# Side-chain changes in a minibinder against Death-on-curing protein

An arginine of the bacterial Death-on-curing protein lay at the heart of the modelled binding site, where a leucine, a phenylalanine and an alanine from the first helix of an 85-residue minibinder converged on it. All structures and binding effects described here were computed, not measured in a laboratory.

Target sequence: MNFPDKFDVIAVHAQLIAVTGGSQGLRDEGTLESALAAPLNRLYYEQASLIICAATYAFHLTQAHAFIDGNKRIAAAITETFLETNGAQLDMSNEEIVTLFLDIAAGRMSRDDIEILFLQKVFLKDE

Starting binder sequence: MSRRRRRRRFDDDDDDDDDEDLLKLFIAARLAFFLRLFKKFLRKARNGEVNDEERRIFRDLLKLYEEREAKDPEFKELMKKLMKR

In silico complex, binder last:
């Protein structure tokens, strides 16, 4: 299972903000580290599936507020990229993904709600 | 003079809340991650350090990028901006 590297996440966020606007900055590196570690901890201690790890990224990166701006966008990008690099796909339109991450940020979806949704929406790609 | 006391929300919405603009921002984030991974893959490939699974993954990512750039001029412009940085 391929996991995102913290350095790549920070670098991509800086590039994203530079291109799209907003305030640069990592508010709390420890908070980012904790959010990125959560899926690995679930894999190691709970034998979490790829789907459970993806839902854990979606929830914790969105809720962490590790960056000054772009937290929802980065969380979505990490979650989608994590699935794609592990041979899976999220069967949601771009519009549905935006709505999902807005709902997560607003506190309208628990981590368990996201796990249930992803069990329905994530599928493994054929080789 | 009547002073309406209201609860001031600190509306630190970083929302760019036109649905079209927000959609573009989410897609830009995904493309930025793709570009980062693509550059790392190319460096590994030049050093002969890429296995068959990694080649398959990045072939699939390249195909996704090509489909998006060919289909939407706004994504092409976003990708140009990302490449300049």
């Amino acid at each position: 299972m391929n996991f995102p590297d913290k350095f790549d996440v920070i670098a991509v966020h800086a590039q994203l903000i530079a291109v799209t606007g907003g305030s640069q900055g990592l508010r709390d590196e420890g908070t980012l580290e904790s959010a990125l570690a959560a899926p690995l901890n679930r894999l190691y201690y709970e034998q979490a599936s790829l789907i459970i790890c993806a839902a854990t990224y979606a929830f914790h990166l969105t809720q962490a507020h590790a960056f000054i701006d772009g937290n929802k966008r980065i969380a979505a990008a990490i979650t989608e990229t994590f699935l794609e690099t592990n041979g899976a796909q999220l069967d949601m339109s771009n519009e549905e993904i935006v709505t999902l991450f807005l709902d997560i940020a607003a506190g309208r979806m628990s981590r368990d709600d996201i796990e249930i949704l992803f069990l329905q929406k994530v599928f493994l790609k054929d080789e | 003079m009547s002073r309406r006391r209201r609860r001031r929300r600190f509306d630190d919405d970083d929302d760019d809340d036109d649905d079209e603009d927000l959609l573009k921002l989410f897609i830009a984030a995904r493309l930025a991650f793709f570009l980062r991974l693509f550059k790392k893959f190319l460096r590994k490939a030049r050093n002969g350090e890429v296995n068959d699974e990694e080649r398959r993954i990045f072939r699939d990512l390249l195909k996704l990028y090509e489909e998006r750039e060919a289909k939407d001029p706004e994504f092409k412009e976003l990708m140009k901006k990302l490449m300049k940085r």

Each mutant was made by changing binder residues in the running best, which was initially the starting design.

## 1. R6H/D12E/L23I/A32I

R6H/D12E/L23I/A32I, when placed in the starting design, favorably shifted predicted binding. Binder A32 had only grazed target V12 and Q15, whereas I32 packed against both and reached L16. Binder I23 kept the leucine's contacts with target N94 and E95, and loop positions 6 and 12 had no lasting partners. Better filling at position 32 was a plausible cause, although no change was isolated. All four were carried forward.

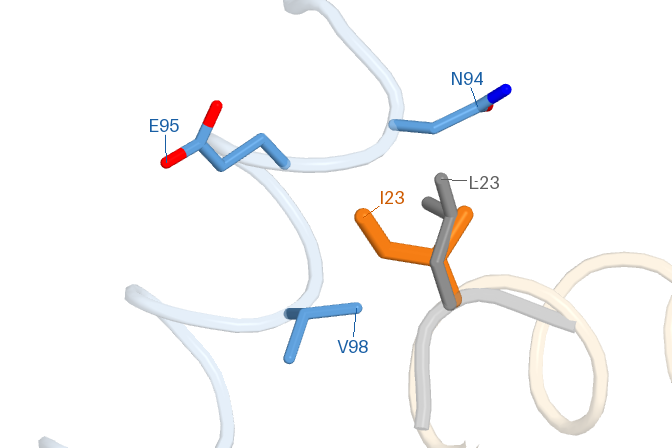
L23I beside target N94, E95 and V98, with the old side chain gray, the new one orange and target residues blue. In every panel, a dashed line is a polar contact in that particular model; some don't hold up in repeat predictions, and the text doesn't count them.

## 2. D19M/R56K

Versus the running best, D19M/R56K was predicted to bind better. Neither original residue had held a steady contact. Binder M19 now lay against target E95 and V98, and binder K56 formed a salt bridge with target E127. Replacing an acid near target E95 with a flexible, nonpolar chain may have helped, as may the new ion pair. Both changes were kept.

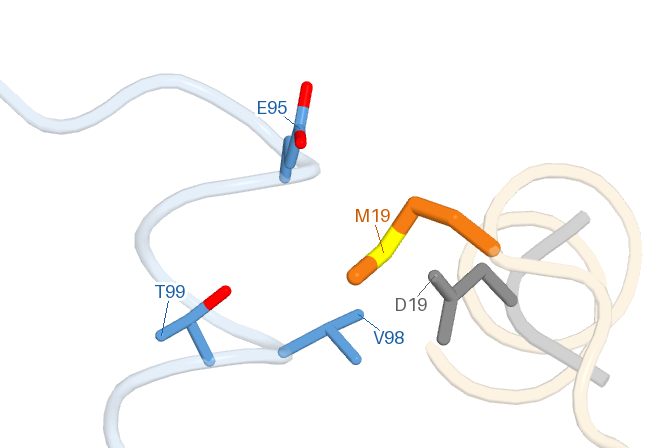
D19M with target E95, V98 and T99.

## 3. E12S/L22D/F33G/R36Y

Modelled engagement of the target by the E12S/L22D/F33G/R36Y mutant waned sharply. Binder F33 had nestled among target V9, V12, A77, I78 and T81; glycine scarcely reached V12 and T81, and the pose moved. Binder Y36 replaced a salt bridge to target D8 with a hydrogen bond, binder D22 still met target V98, and position 12 remained free. Emptying the largely hydrophobic pocket around position 33 seemed the likeliest cause. The mutant was discarded.

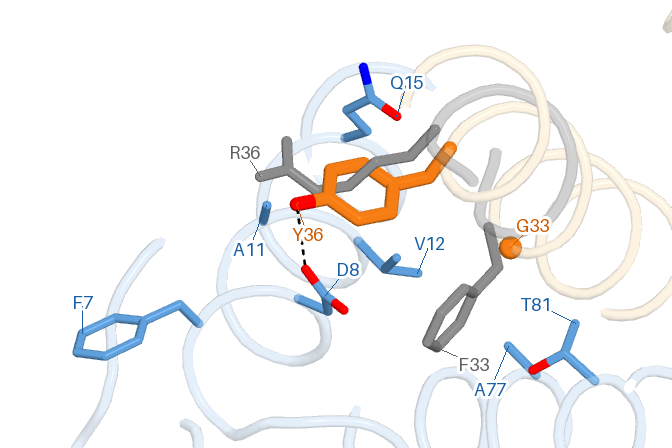
R36Y and F33G with target D8, A11, V12, A77 and T81.

## 4. F10M/L25F/A29I/K56L

In the presence of F10M/L25F/A29I/K56L, computed binding appeared greatly diminished. The binder could not be placed reliably, so its new contacts were unknown. Previously, binder L25 had rested on target T20 and R73, binder A29 on target L16 and R73, and binder K56 had paired with target E127; position 10 had been free. Larger side chains may have crowded target R73, but the four effects could not be separated. None was retained.

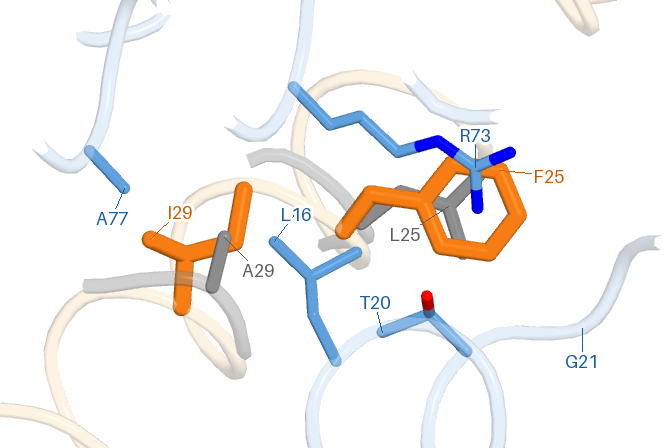
A29I and L25F with target L16, T20 and R73.

## 5. L22E

Mutant L22E, scored against the target, showed essentially no change in predicted affinity. Glutamate leaned on target V98 as leucine had, suggesting that its methylene groups supplied enough packing. The running best kept leucine.

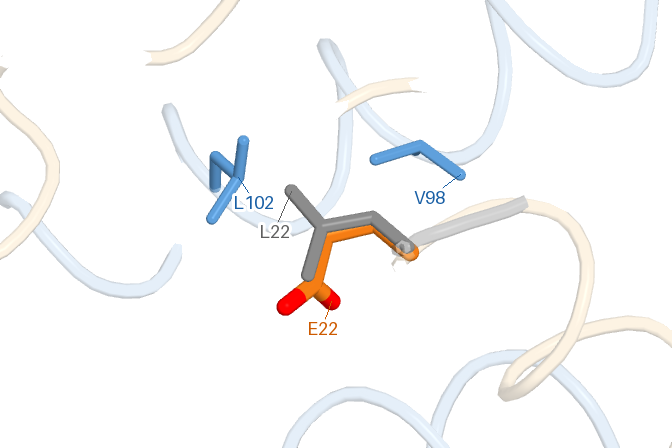
L22E with target V98 and L102.

## 6. L37T

L37T, when placed in the running best, unfavorably shifted predicted binding. Leucine had brushed target D8, T81 and T85, and threonine brushed only the latter two. Elsewhere, binder E67 lost its salt bridge to target K125, while binder R68 gained one to target E80. These contacts did not clearly explain the loss; threonine's lower helix propensity may have contributed. The change was dropped.

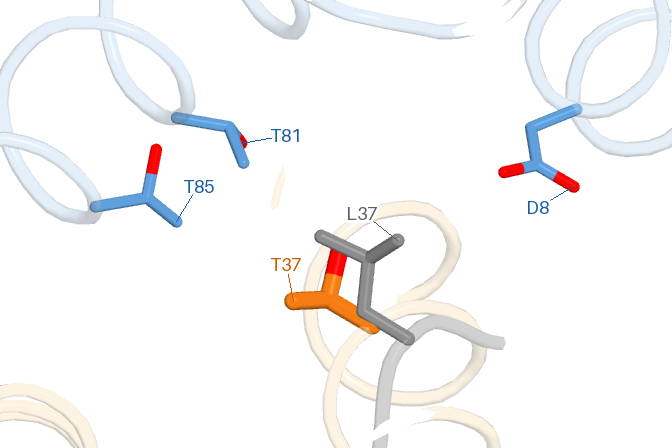
L37T with target D8, T81 and T85.

## 7. I23M

Versus the running best, I23M was predicted to bind about equally well. Methionine covered target N94 and E95, like isoleucine and leucine before it, so exact shape seemed to matter little here. Isoleucine stayed.

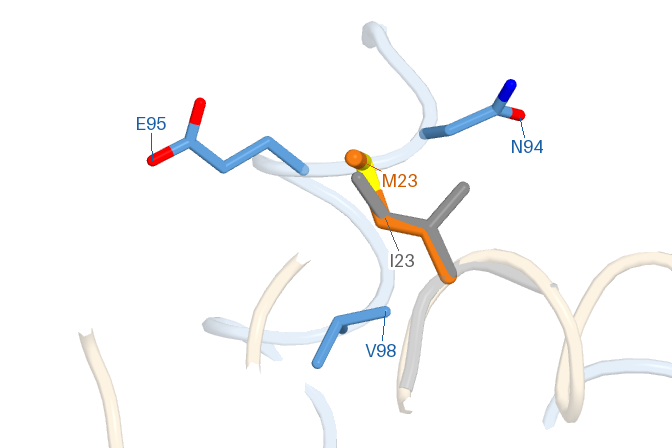
I23M with target N94, E95 and V98.

## 8. R36Y

Modelled engagement of the target by the R36Y mutant intensified. Both side chains packed against target D8, A11 and V12, but tyrosine hydrogen-bonded to D8 where arginine had formed a salt bridge. Its rigid ring may have suited the nonpolar A11 and V12 better while still offering the acid a partner. R36Y was carried forward, and its effect alone suggested that the loss in mutant 3 arose from the accompanying changes.

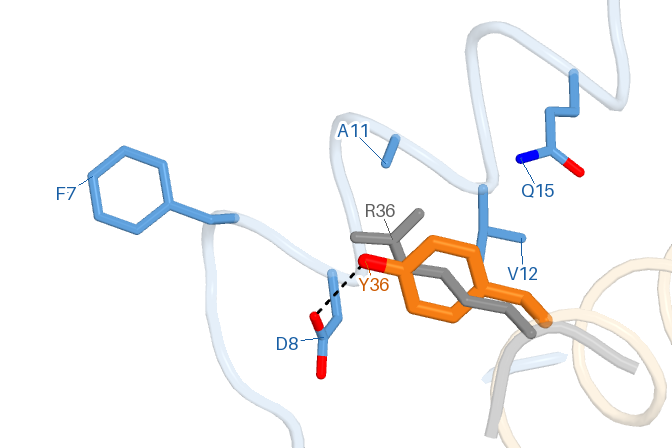
R36Y with target D8, A11 and V12.

## 9. D17G/R85N

In the presence of D17G/R85N, computed binding appeared unaffected. Neither loop position held a lasting target contact before or after, and neither change was adopted.

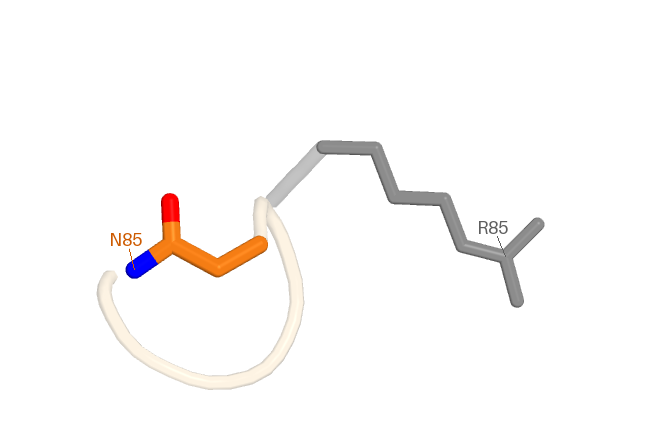
R85N, with no target residue near enough to be drawn.

## 10. M19T/L22F

Mutant M19T/L22F, scored against the target, showed a loss in predicted affinity. Binder T19 retained target E95 but lost methionine's contact with V98. Binder F22 kept target V98 and added L102, while binder R30 slipped off target A77. Shortening residue 19 may have been costly, although a poor fit of the new ring could not be excluded. Both changes were set aside.

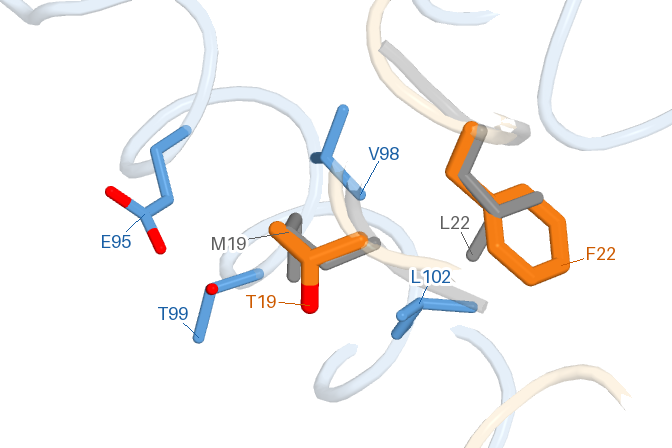
M19T and L22F with target E95, V98 and L102.

## 11. H6L/K63R/E69L/F75Y

H6L/K63R/E69L/F75Y, when placed in the running best, favorably shifted predicted binding. Direct contacts explained little: positions 6 and 69 remained free, binder R63 skimmed target E127 as lysine had, and binder Y75 newly grazed target N94. Elsewhere, binder D14 and D15 gained salt bridges to target K72. The benefit may have been indirect, and all four changes were carried forward together.

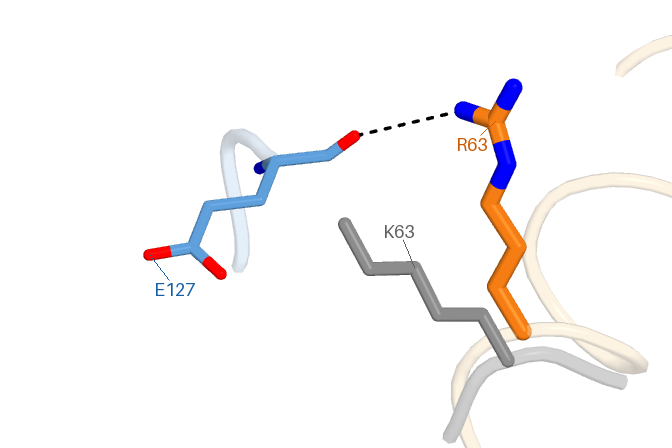
K63R with target E127.

## 12. L64G

Versus the running best, L64G was predicted to bind worse. In the binder's second helix, leucine had packed against target E84 and Q89; glycine offered only a backbone hydrogen bond to Q89. Salt bridges from binder R68 to target E84 and binder D14 to target K72 also disappeared. Lost packing and a more flexible helix probably outweighed the contacts gained nearby. Leucine was retained.

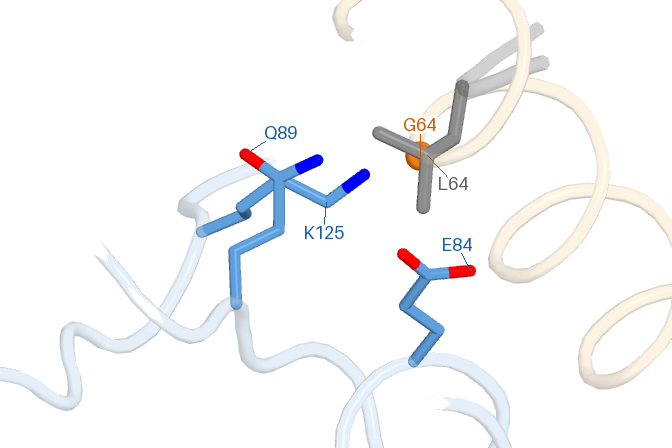
L64G with target E84, Q89 and K125.

## 13. E74D

Modelled engagement of the target by the E74D mutant persisted essentially unchanged. The shorter acid, in the third helix, lost the hydrogen bond to target N94, and binder D14 and D15 released target K72. These polar contacts therefore seemed dispensable. The change was not adopted.

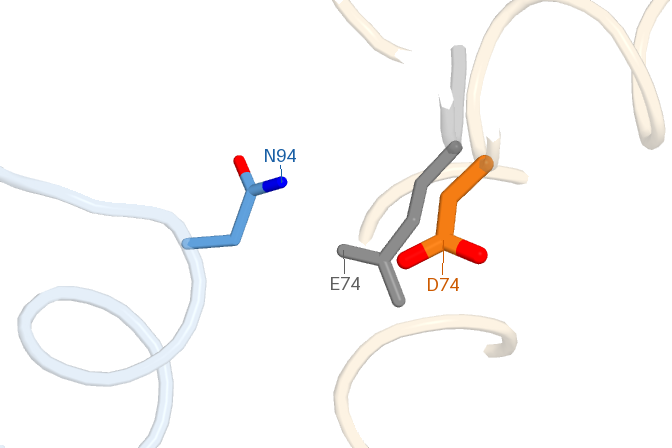
E74D with target N94.

## 14. D60R/E67R

In the presence of D60R/E67R, computed binding appeared unaffected. Unlike the unengaged aspartate, binder R60 hydrogen-bonded to the backbone of target T85 and lay against G87. At position 67, a salt bridge to target K125 gave way to neighboring positive charges. The effects may have cancelled, or both may have been small. Neither change was kept.

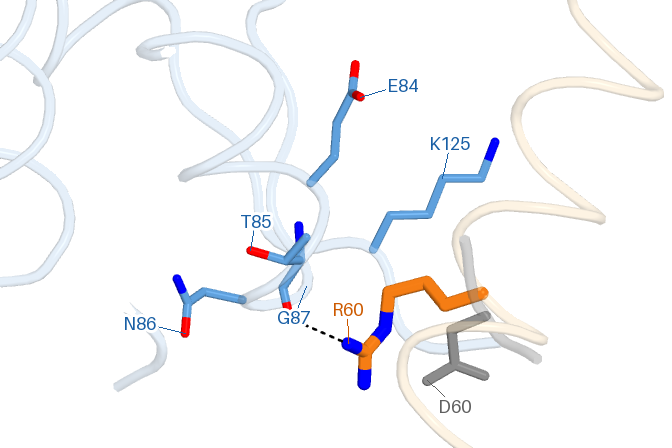
D60R with target T85, G87 and K125.

## 15. D60R/L82I

Mutant D60R/L82I, scored against the target, showed no appreciable change in predicted affinity. Binder R60 again reached target T85 and G87 and added a salt bridge to D126, while either residue at position 82 only grazed target V19. Since binder E67 was intact here, the arginine's extra contacts appeared to be worth little. The running best stood.

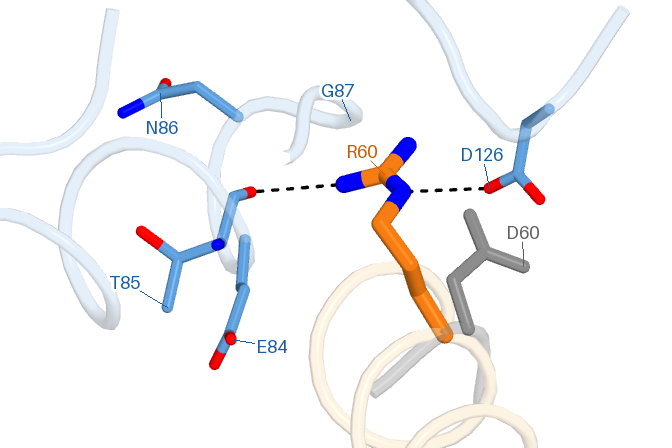
D60R with target T85, G87 and D126.

## 16. I23S/F26Y/I27M/Y36V

I23S/F26Y/I27M/Y36V, when placed in the running best, unfavorably shifted predicted binding. Binder V36 kept target V12 but lost A11 and the hydrogen bond to D8. Binder Y26 retained target K72, R73, A76 and V98 but lost F101. Binder S23 only skimmed target N94, E95 and V98, while binder M27 preserved the contact with target N94. Reduced packing at several positions was a plausible cause, and the mutant was discarded.

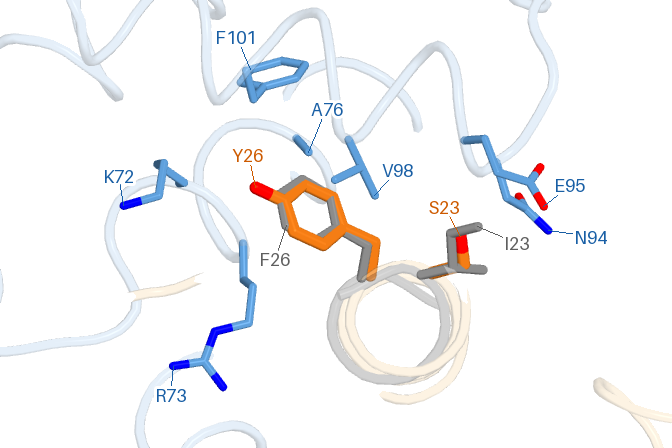
F26Y and I23S with target K72, R73, N94, E95, V98 and F101.

## The resulting design

The best design overall was mutant 11, which carried R6L/D12E/D19M/L23I/A32I/R36Y/R56K/K63R/E69L/F75Y relative to the start and was predicted to bind far better.

Final binder sequence: MSRRRLRRRFDEDDDDDDMEDLIKLFIAARLIFFLYLFKKFLRKARNGEVNDEERKIFRDLLRLYEERLAKDPEYKELMKKLMKR

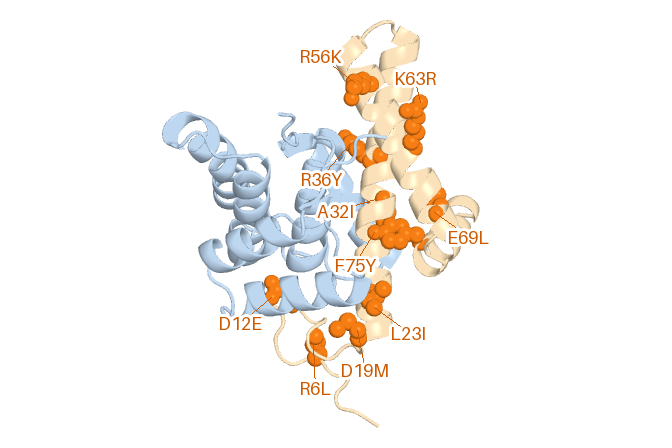
The final complex, with the target pale blue, the binder pale orange and side chains differing from the start as orange spheres.

## What the predictions favored

The predictions favored an interface carried by the binder's first helix and its aromatic side chains: F26 against target R73, A76, V98 and F101; F33 among target V12, A77, I78 and T81; and Y36 over target A11 and V12, hydrogen-bonded to D8. Only the tyrosine's benefit was isolated. Sizeable nonpolar residues at binder positions 19 and 32 accompanied gains, while position 22 tolerated glutamate and position 23 methionine. Binder R30 and K40 complemented target acids (E80 and E84, and D8, respectively), though neither was varied. Leucine was preferred to threonine at binder position 37 and to glycine at 64.

The predictions argued against shrinking the main packing residues and, less certainly, against enlarging binder L25 and A29 beside target R73. Peripheral salt bridges and hydrogen bonds often came and went with little computed effect, making them a lower priority than close nonpolar packing.